Editing a Minibinder Against a Microscilla STAS/SEC14 Domain Protein

The surface covered by the binder lay across two helices and an adjoining loop of the STAS/SEC14 domain-containing protein from Microscilla. On one side, several glutamates surrounded a proline. On the other, a hydrophobic patch of phenylalanine, valine and leucine gave way to polar and charged side chains.

Target sequence: MLQELFNSDFCTISFNKSQQNIQIAWQTPPVAIENQDFKDSLSQLVLVIEAYQPVSLIINAEYFNFTIEPELQEWYQQNIITKYLEANIKKIGIIKPQDFVTGLSMEQMFKAVVSSGKISLSFFNDIDAVNDWLNEQEIAA

Starting design, a helical minibinder of 85 residues: MSEFEHRVELFKDWVEGILEMVAETIKELKNLKDKKDRKKILEVYEYLYKQLDKLEKEAKSEKSKKKLKKIRKQIDKRYEKFLSQ

Computed backbone of the complex, before any changes:
Amino acid sequence: MLQELFNSDFCTISFNKSQQNIQIAWQTPPVAIENQDFKDSLSQLVLVIEAYQPVSLIINAEYFNFTIEPELQEWYQQNIITKYLEANIKKIGIIKPQDFVTGLSMEQMFKAVVSSGKISLSFFNDIDAVNDWLNEQEIAA
Amino acid sequence: MSEFEHRVELFKDWVEGILEMVAETIKELKNLKDKKDRKKILEVYEYLYKQLDKLEKEAKSEKSKKKLKKIRKQIDKRYEKFLSQ
Repeated sequence: MLQELFNSDFCTISFNKSQQNIQIAWQTPPVAIENQDFKDSLSQLVLVIEAYQPVSLIINAEYFNFTIEPELQEWYQQNIITKYLEANIKKIGIIKPQDFVTGLSMEQMFKAVVSSGKISLSFFNDIDAVNDWLNEQEIAA
Repeated sequence: MSEFEHRVELFKDWVEGILEMVAETIKELKNLKDKKDRKKILEVYEYLYKQLDKLEKEAKSEKSKKKLKKIRKQIDKRYEKFLSQ
């Protein structure tokens, strides 16, 4: 059962008690998202993570249409990734953005995390694929 | 290192990563036979040049201008190869 914890023009943040995961779902806002809106949304995510101590995170970026420029990527590494690690989040599943440039920028932002091996992080086409992966079932390729 | 010089270094690393992913994407799309897929790659280059143009307008030191020129040459090389395909 999914419990909504935060809702804004830019995202919703929800807790799945049975799976012990948090899902942040980016929305199509009425105004263009800017750097501070991104930072504010992720600051809320950190507070929710600290409060609920999830084992995994789902980032639904399907409607995320904001190219994360290098300075903001550096901020994300220093302020958000560090919090994922401190909270012992083990898996992060990302539903790919529809916008191609946004998707490449996002992959670039997570490249260091993937190569570090400290968090298992993968990109998926839909929520069903993420849920299958999070359940750690052996599935033929 | 100045704040602007740091921005240029971050941009350089970001461009290198994006160009690597573009090369990988082109392989996955069977060398861009679909016009829709080719347009996606064009949009990436358009975005890279837009960001580079912005930084070049802001650059004041000769060191920064020279580094941005090197980054432009790197993008141009990959873009010219893409256009020839």

At the outset, the binder's first helix presented His6, Arg7, Leu10 and Trp14 to the target's Pro70, Glu71 and Glu74. Farther along, its Ile18, Met21 and Thr25 covered target Leu104 and Phe100, and its Glu20 paired with target Lys111. The second helix added Lys40, Ile41, Val44 and Tyr47 around the hydrophobic patch.

All structures and effects described here were computed, not measured. Each mutant was made from, and compared with, the best design so far, called the reference. Edits always refer to the binder.

The first mutant, H6K/R7Y/F11A, was predicted to bind much more weakly. Tyr7 still lay against target Glu71 but could not form arginine's salt bridge, and Lys6 lost histidine's hydrogen bond to target Glu74. The binder's Leu10 also came away from target Pro70 and Glu71. A poorer fit to the acidic patch was a likely cause, although removing the Phe11 ring may have contributed.

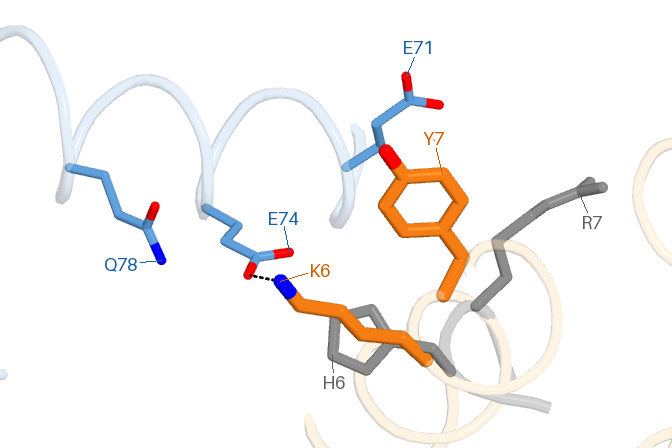
R7Y and H6K, with old side chains in gray, new ones in orange, and target Glu71, Glu74 and Gln78 in blue. The close-ups each come from a single predicted structure, whose polar contacts are dashed; only those that persist from model to model count as bonds in the text.

The pair H6F/G17A was computed to be unfavorable. The new methyl group of Ala17 reached target Gln108, but Phe6, lacking histidine's ring nitrogens, no longer engaged target Glu74. The salt bridge from binder Glu20 to target Lys111 also disappeared, and new contacts with target Glu69 apparently did not compensate.

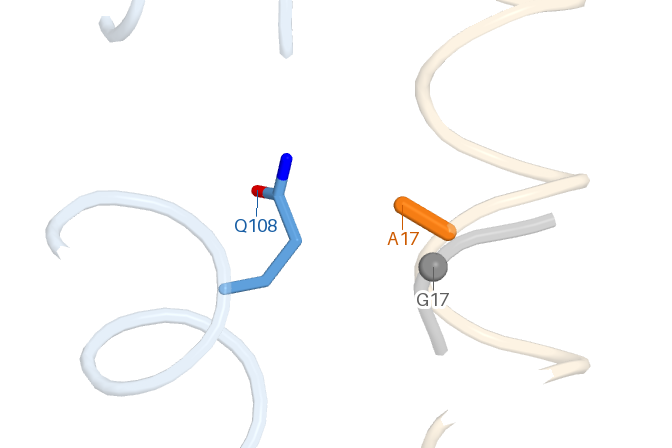
G17A beside target Gln108.

V44A was predicted to strengthen binding. Valine on the second helix had rested against target Phe100 and Leu104, whereas alanine only grazed the patch. Meanwhile, binder Gln51 gained a hydrogen bond to target Glu69. The smaller side chain may have let the helix settle into a better position, so that less contact locally gave a better fit overall. This mutant became the reference.

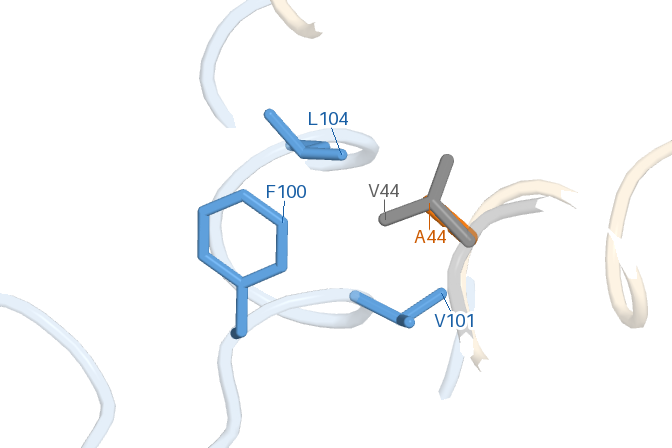
V44A facing target Phe100, Val101 and Leu104.

Combining M21H and T25D was predicted to weaken binding greatly. The flexible methionine had stretched across target Leu104, Glu107 and Gln108. Histidine kept the Leu104 contact and hydrogen-bonded to Glu107, but Asp25 and the binder's Ile41 no longer sat firmly against target Phe100. Polar groups, particularly a carboxylate, are costly to withdraw from water and probably suited this patch poorly.

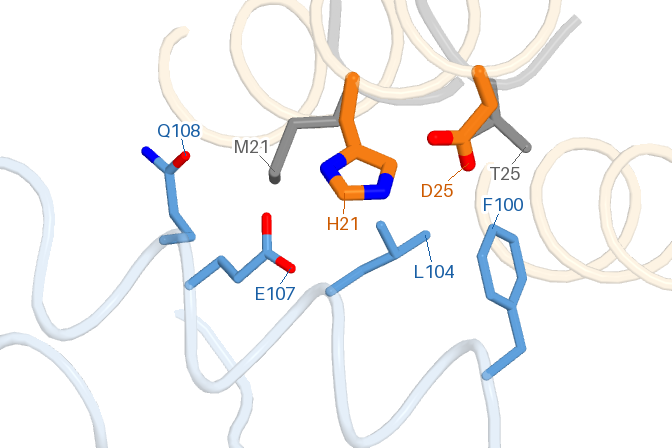
M21H and T25D with target Phe100, Leu104, Glu107 and Gln108.

The mutant L10G/I18Y/A44V was computed to be strongly unfavorable. Tyr18 reached farther than isoleucine, hydrogen-bonding to the target backbone at Val101 and Ser105. However, Gly10 gave up leucine's packing against target Pro70 and Glu74, and binder His6 and Arg7 lost their polar bonds to the glutamates. Because glycine also destabilizes helices, and A44V undid the earlier gain, the tyrosine could not be judged separately.

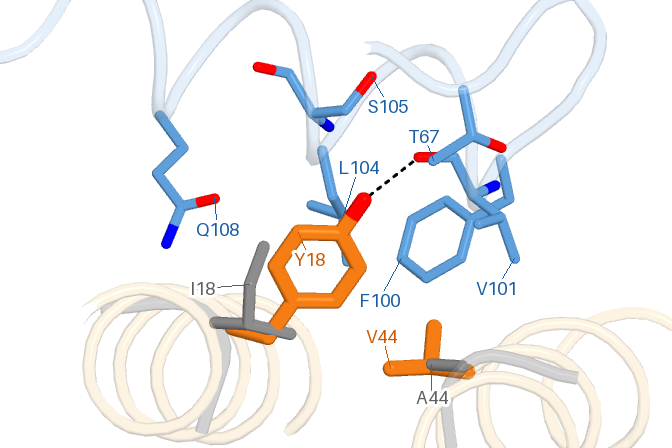
I18Y and A44V among target Phe100, Val101, Leu104, Ser105 and Gln108.

With H6Y and R7H, the design was predicted to bind more weakly. Both new side chains merely brushed target Glu74, and the hydrogen bond to it vanished along with the salt bridge to target Glu71. Histidine is shorter than arginine and mostly uncharged at neutral pH, which probably made it a poor substitute.

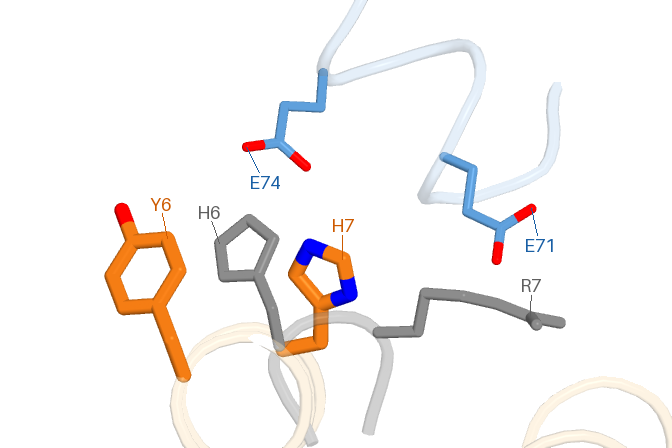
R7H and H6Y opposite target Glu71 and Glu74.

I18V together with A44V was predicted to weaken binding substantially. Val18, one carbon smaller than isoleucine, fell short of target Leu104, and the restored Val44 made firm contact only with target Phe100. The salt bridge to target Lys111 was lost as well. Reduced cover of Leu104 may have added to the cost of reversing V44A.

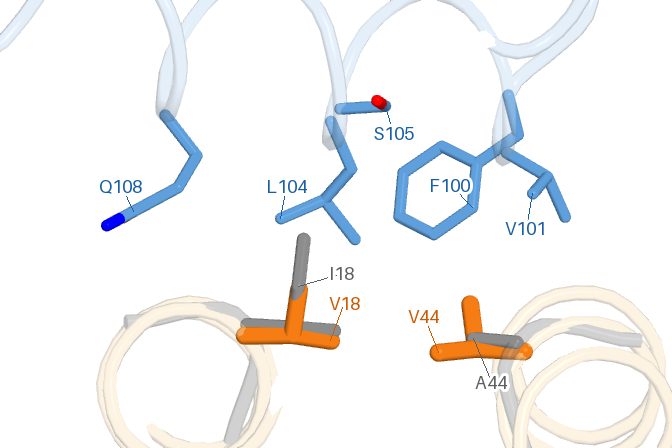
A44V and I18V near target Phe100, Val101, Leu104 and Gln108.

The edits V8I and Q51R left predicted binding about the same. Binder position 8 made no lasting contact with either side chain. Arg51 replaced glutamine's hydrogen bond to target Glu69 with a salt bridge, and binder Tyr47 gained a hydrogen bond to the same glutamate. The two arrangements seemed roughly equivalent, and the reference was retained.

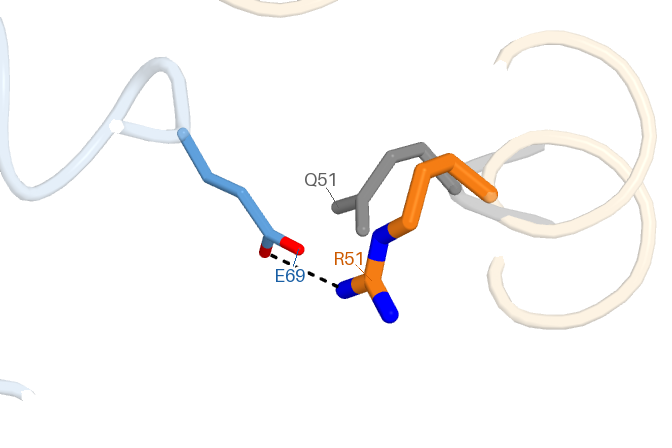
Q51R beside target Glu69.

K27R was computed to be essentially neutral and was not carried forward. Neither lysine nor arginine engaged the target from this position on the first helix, and the exchange preserved the positive charge.

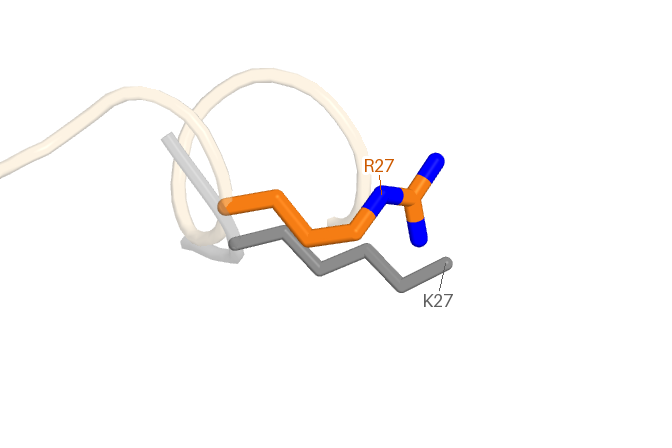
K27R, with no target residue close enough to be drawn.

The pair F11G/A44L was computed to be highly unfavorable. The binder could not be placed reliably on the target, so no contacts could be interpreted. Leucine may have crowded the hydrophobic patch, in keeping with the preference for alanine over valine, while glycine may have destabilized the first helix.

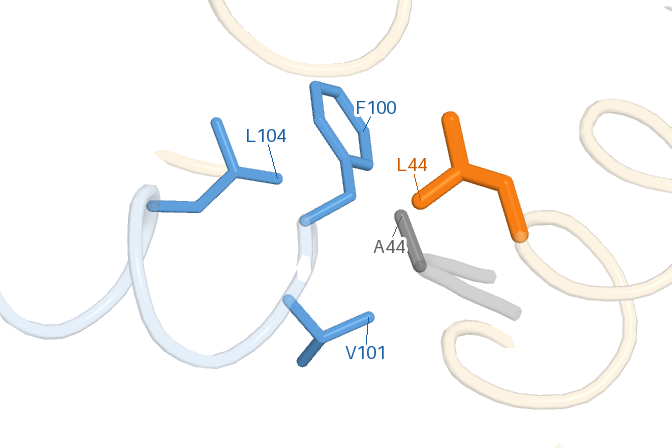
A44L laid onto the earlier design's pose, with target Phe100, Val101 and Leu104.

The mutant I18V/E20N/V22S was predicted to bind far more weakly. Neutral Asn20 lost the salt bridge to target Lys111, Val18 only skimmed target Leu104, and Ser22 gave up valine's faint contact with that leucine. Charge pairing and hydrophobic cover thus declined together, and either could have mattered.

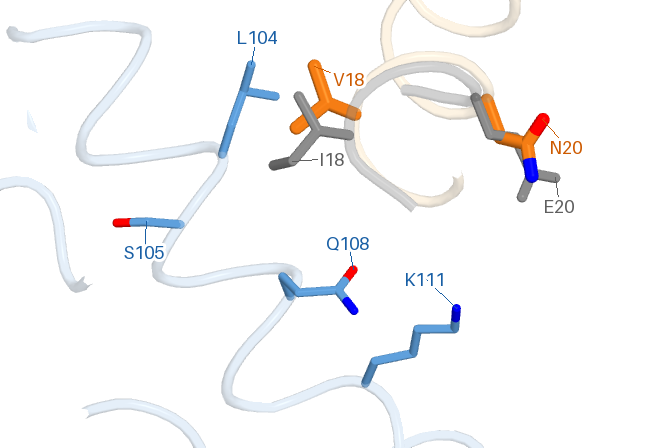
I18V and E20N with target Leu104, Ser105, Gln108 and Lys111.

The mutant S2T/L10F/W14Y was predicted to bind more tightly. Phe10 kept leucine's contacts with target Pro70 and Glu74 and extended to Gln73 and Gln77. Tyr14 retained tryptophan's contacts with target Pro70 and Gln108, added Gln73 and hydrogen-bonded to Ser105. Binder Phe11 also settled against the proline, although Gln51 lost its hydrogen bond. Since Thr2 made no lasting target contact, the broader aromatic packing was the likelier source of the gain. All three edits entered the reference.

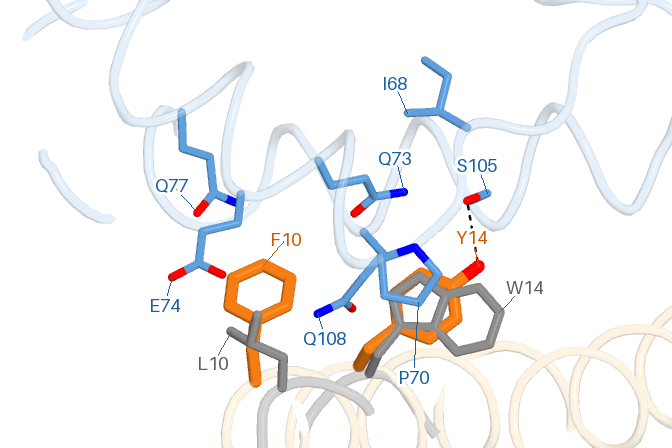
W14Y and L10F among target Pro70, Gln73, Glu74, Gln77, Ser105 and Gln108.

Introducing D13I, I18H and K40Y was predicted to weaken binding sharply. Ile13 remained at the fringe of target Gln108, and Tyr40 leaned on target Phe100 as lysine had. His18 kept isoleucine's contact with target Leu104 but not with Gln108. A polar ring beside the leucine may have been costly, but these modest contact changes did not explain so large an effect.

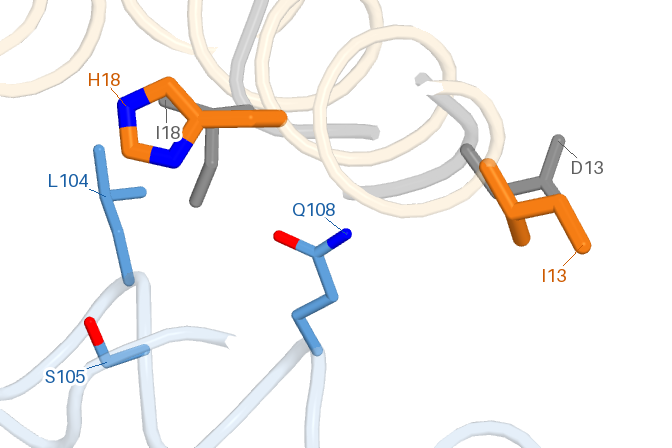
I18H and D13I near target Leu104, Ser105 and Gln108.

R7L alone was computed to be unfavorable. Leucine preserved the packing against target Glu71 but could not form the salt bridge. This edit isolated position 7 and suggested that arginine's charge mattered beyond the surface it covered.

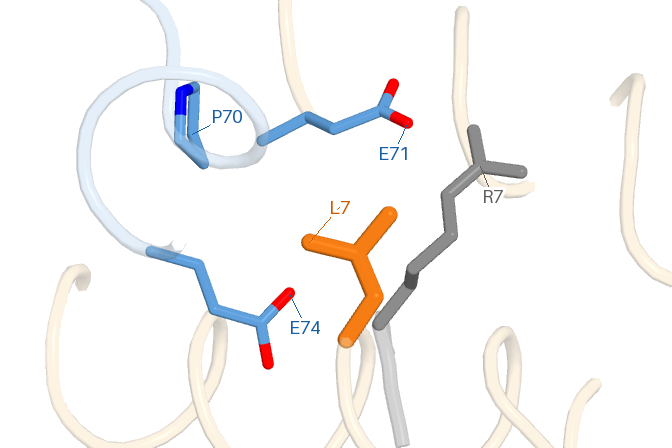
R7L opposite target Pro70, Glu71 and Glu74.

The pair F11L/I18W was computed to be favorable. Leu11 largely relinquished target Pro70, but the broad indole of Trp18 spread over target Val101, Leu104 and Ser105, while its backbone hydrogen-bonded to Gln108. Binder Tyr14 traded its bond to Ser105 for bonds to the target's Ile68 backbone and Gln108, and binder Gln51 regained its bond to target Glu69. A close approach of like charges, binder Glu43 and target Asp99, was also relieved. Fuller cover of the hydrophobic patch was a plausible cause, though neither edit was tested alone. Both were carried forward.

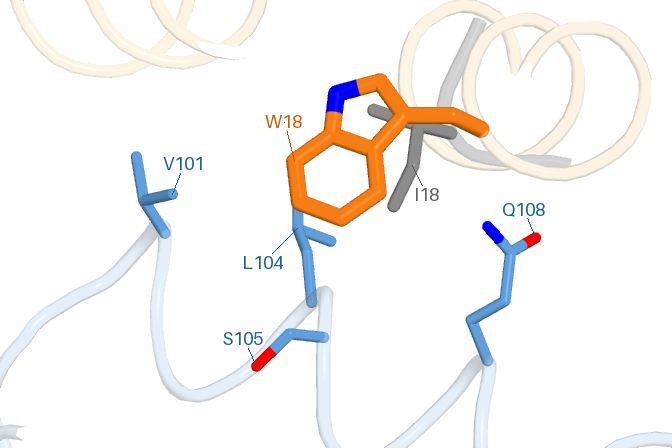
I18W facing target Val101, Leu104, Ser105 and Gln108.

K30P was predicted to weaken binding severely. Lys30 lay in a binder loop without lasting target contact, yet the mutant gave no dependable model of the complex. Proline restricts the backbone and lacks an amide hydrogen, so it may have distorted the turn that positioned the two binding helices.

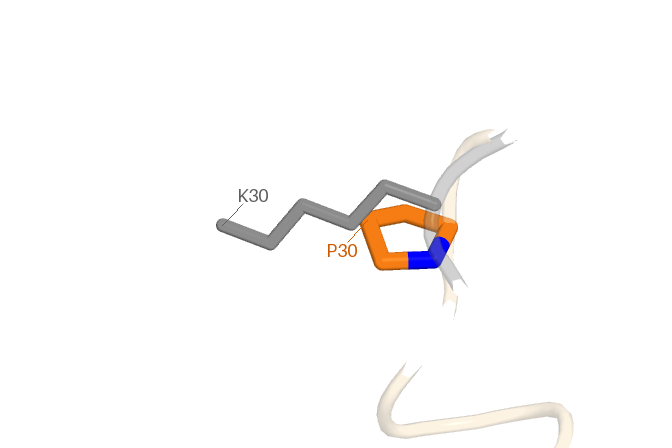
K30P laid onto the earlier design's pose, with no target residue near enough to be drawn.

With F10L, E20D and K67E, the design was predicted to bind much more weakly. Leu10 touched target Glu71 instead of Gln73, and Asp20 lost the salt bridge to target Lys111 despite keeping the negative charge, presumably because it was too short. Binder Trp18 also lost its backbone hydrogen bond. The charge reversal on the binder's third helix lay outside the interface, although an indirect effect remained possible.

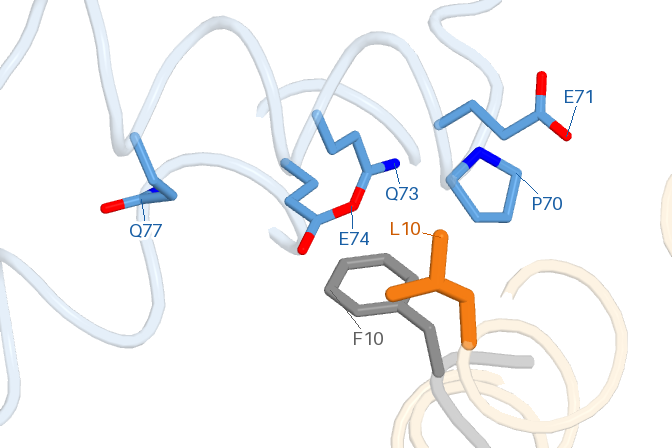
F10L with target Pro70, Glu71, Gln73, Glu74 and Gln77.

The combination E43Q/Y47F/Q51W was computed to be very unfavorable, and its position on the target was uncertain. In the reference, binder Glu43 had only grazed target Val101, but Tyr47 had hydrogen-bonded to the target's Ile68 backbone and Gln51 to its Glu69. Removing the tyrosine hydroxyl and replacing the amide with a bulky ring may have spoiled the fit to this loop.

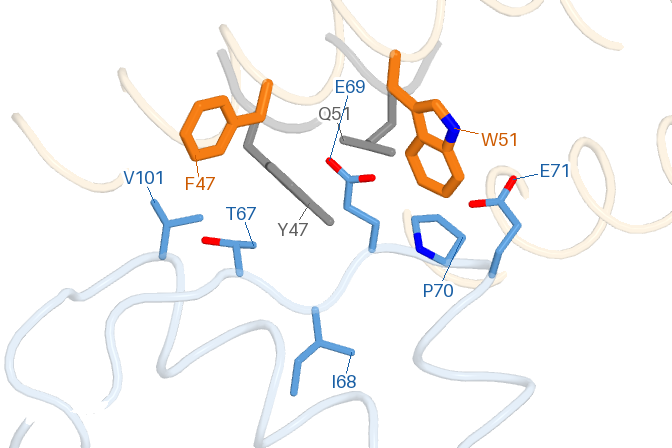
Y47F and Q51W laid onto the earlier design's pose, with target Thr67, Ile68, Glu69, Pro70 and Val101.

R7I/L11F/K40V was predicted to weaken binding greatly. Val40 still met target Phe100 and Phe11 returned to target Pro70, but Ile7 lost the salt bridge to target Glu71. Hydrogen bonds from binder Tyr14, Trp18 and Gln51 to target Ile68, Gln108 and Glu69, respectively, also disappeared. These wider losses may explain why the penalty exceeded that of R7L.

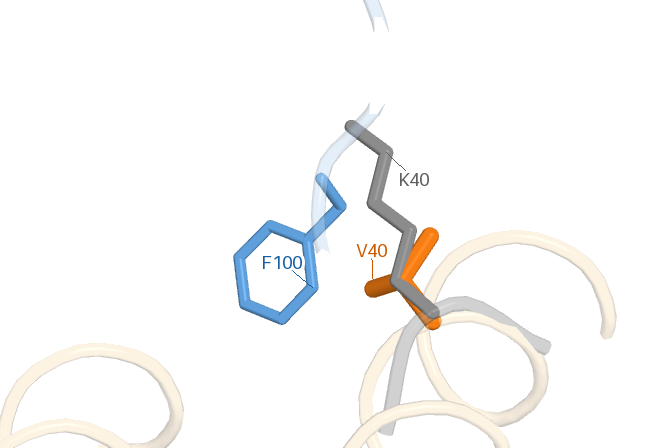
K40V beside target Phe100.

The best design was therefore the F11L/I18W mutant, which also carried S2T, L10F, W14Y and V44A. It was predicted to bind far more tightly than the starting design, and its interface was modelled with confidence.

Final sequence: MTEFEHRVEFLKDYVEGWLEMVAETIKELKNLKDKKDRKKILEAYEYLYKQLDKLEKEAKSEKSKKKLKKIRKQIDKRYEKFLSQ

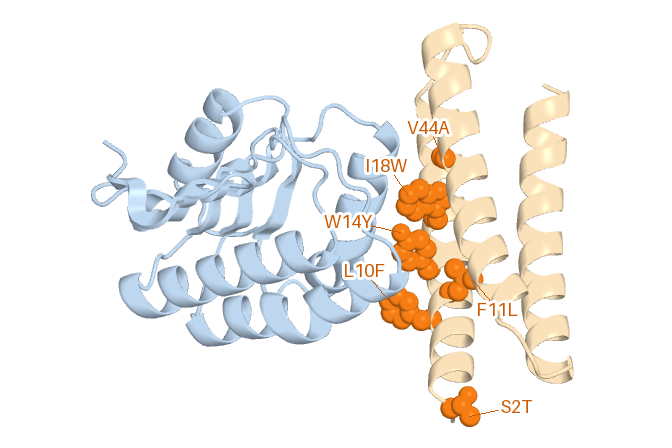
The final complex, with the target in pale blue, the binder in pale orange, and side chains that differ from the start as orange spheres.

For this target, the predictions favored an aromatic center on the binder's first helix: Phe10 and Tyr14 around target Pro70 and Gln73, and Trp18, supported by Met21, over target Leu104 and its neighbors. Polar partners flanked this center, with binder His6 hydrogen-bonded to target Glu74, a positive Arg7 opposite target Glu71, and a long acidic Glu20 opposite target Lys111. On the second helix, they favored a small Ala44 and hydrogen-bonding side chains at 47 and 51 facing the target loop, where binder Lys54 also paired with Glu69. Binder Thr25 and Lys40 bordered target Phe100.

The predictions argued most directly against removing the charge at binder position 7, enlarging Ala44 and placing proline in the loop at position 30. Less directly, because the edits came in groups, they disfavored glycine at 10 or 11, valine or histidine at 18, shorter side chains at 20, and added polarity at 21 and 25.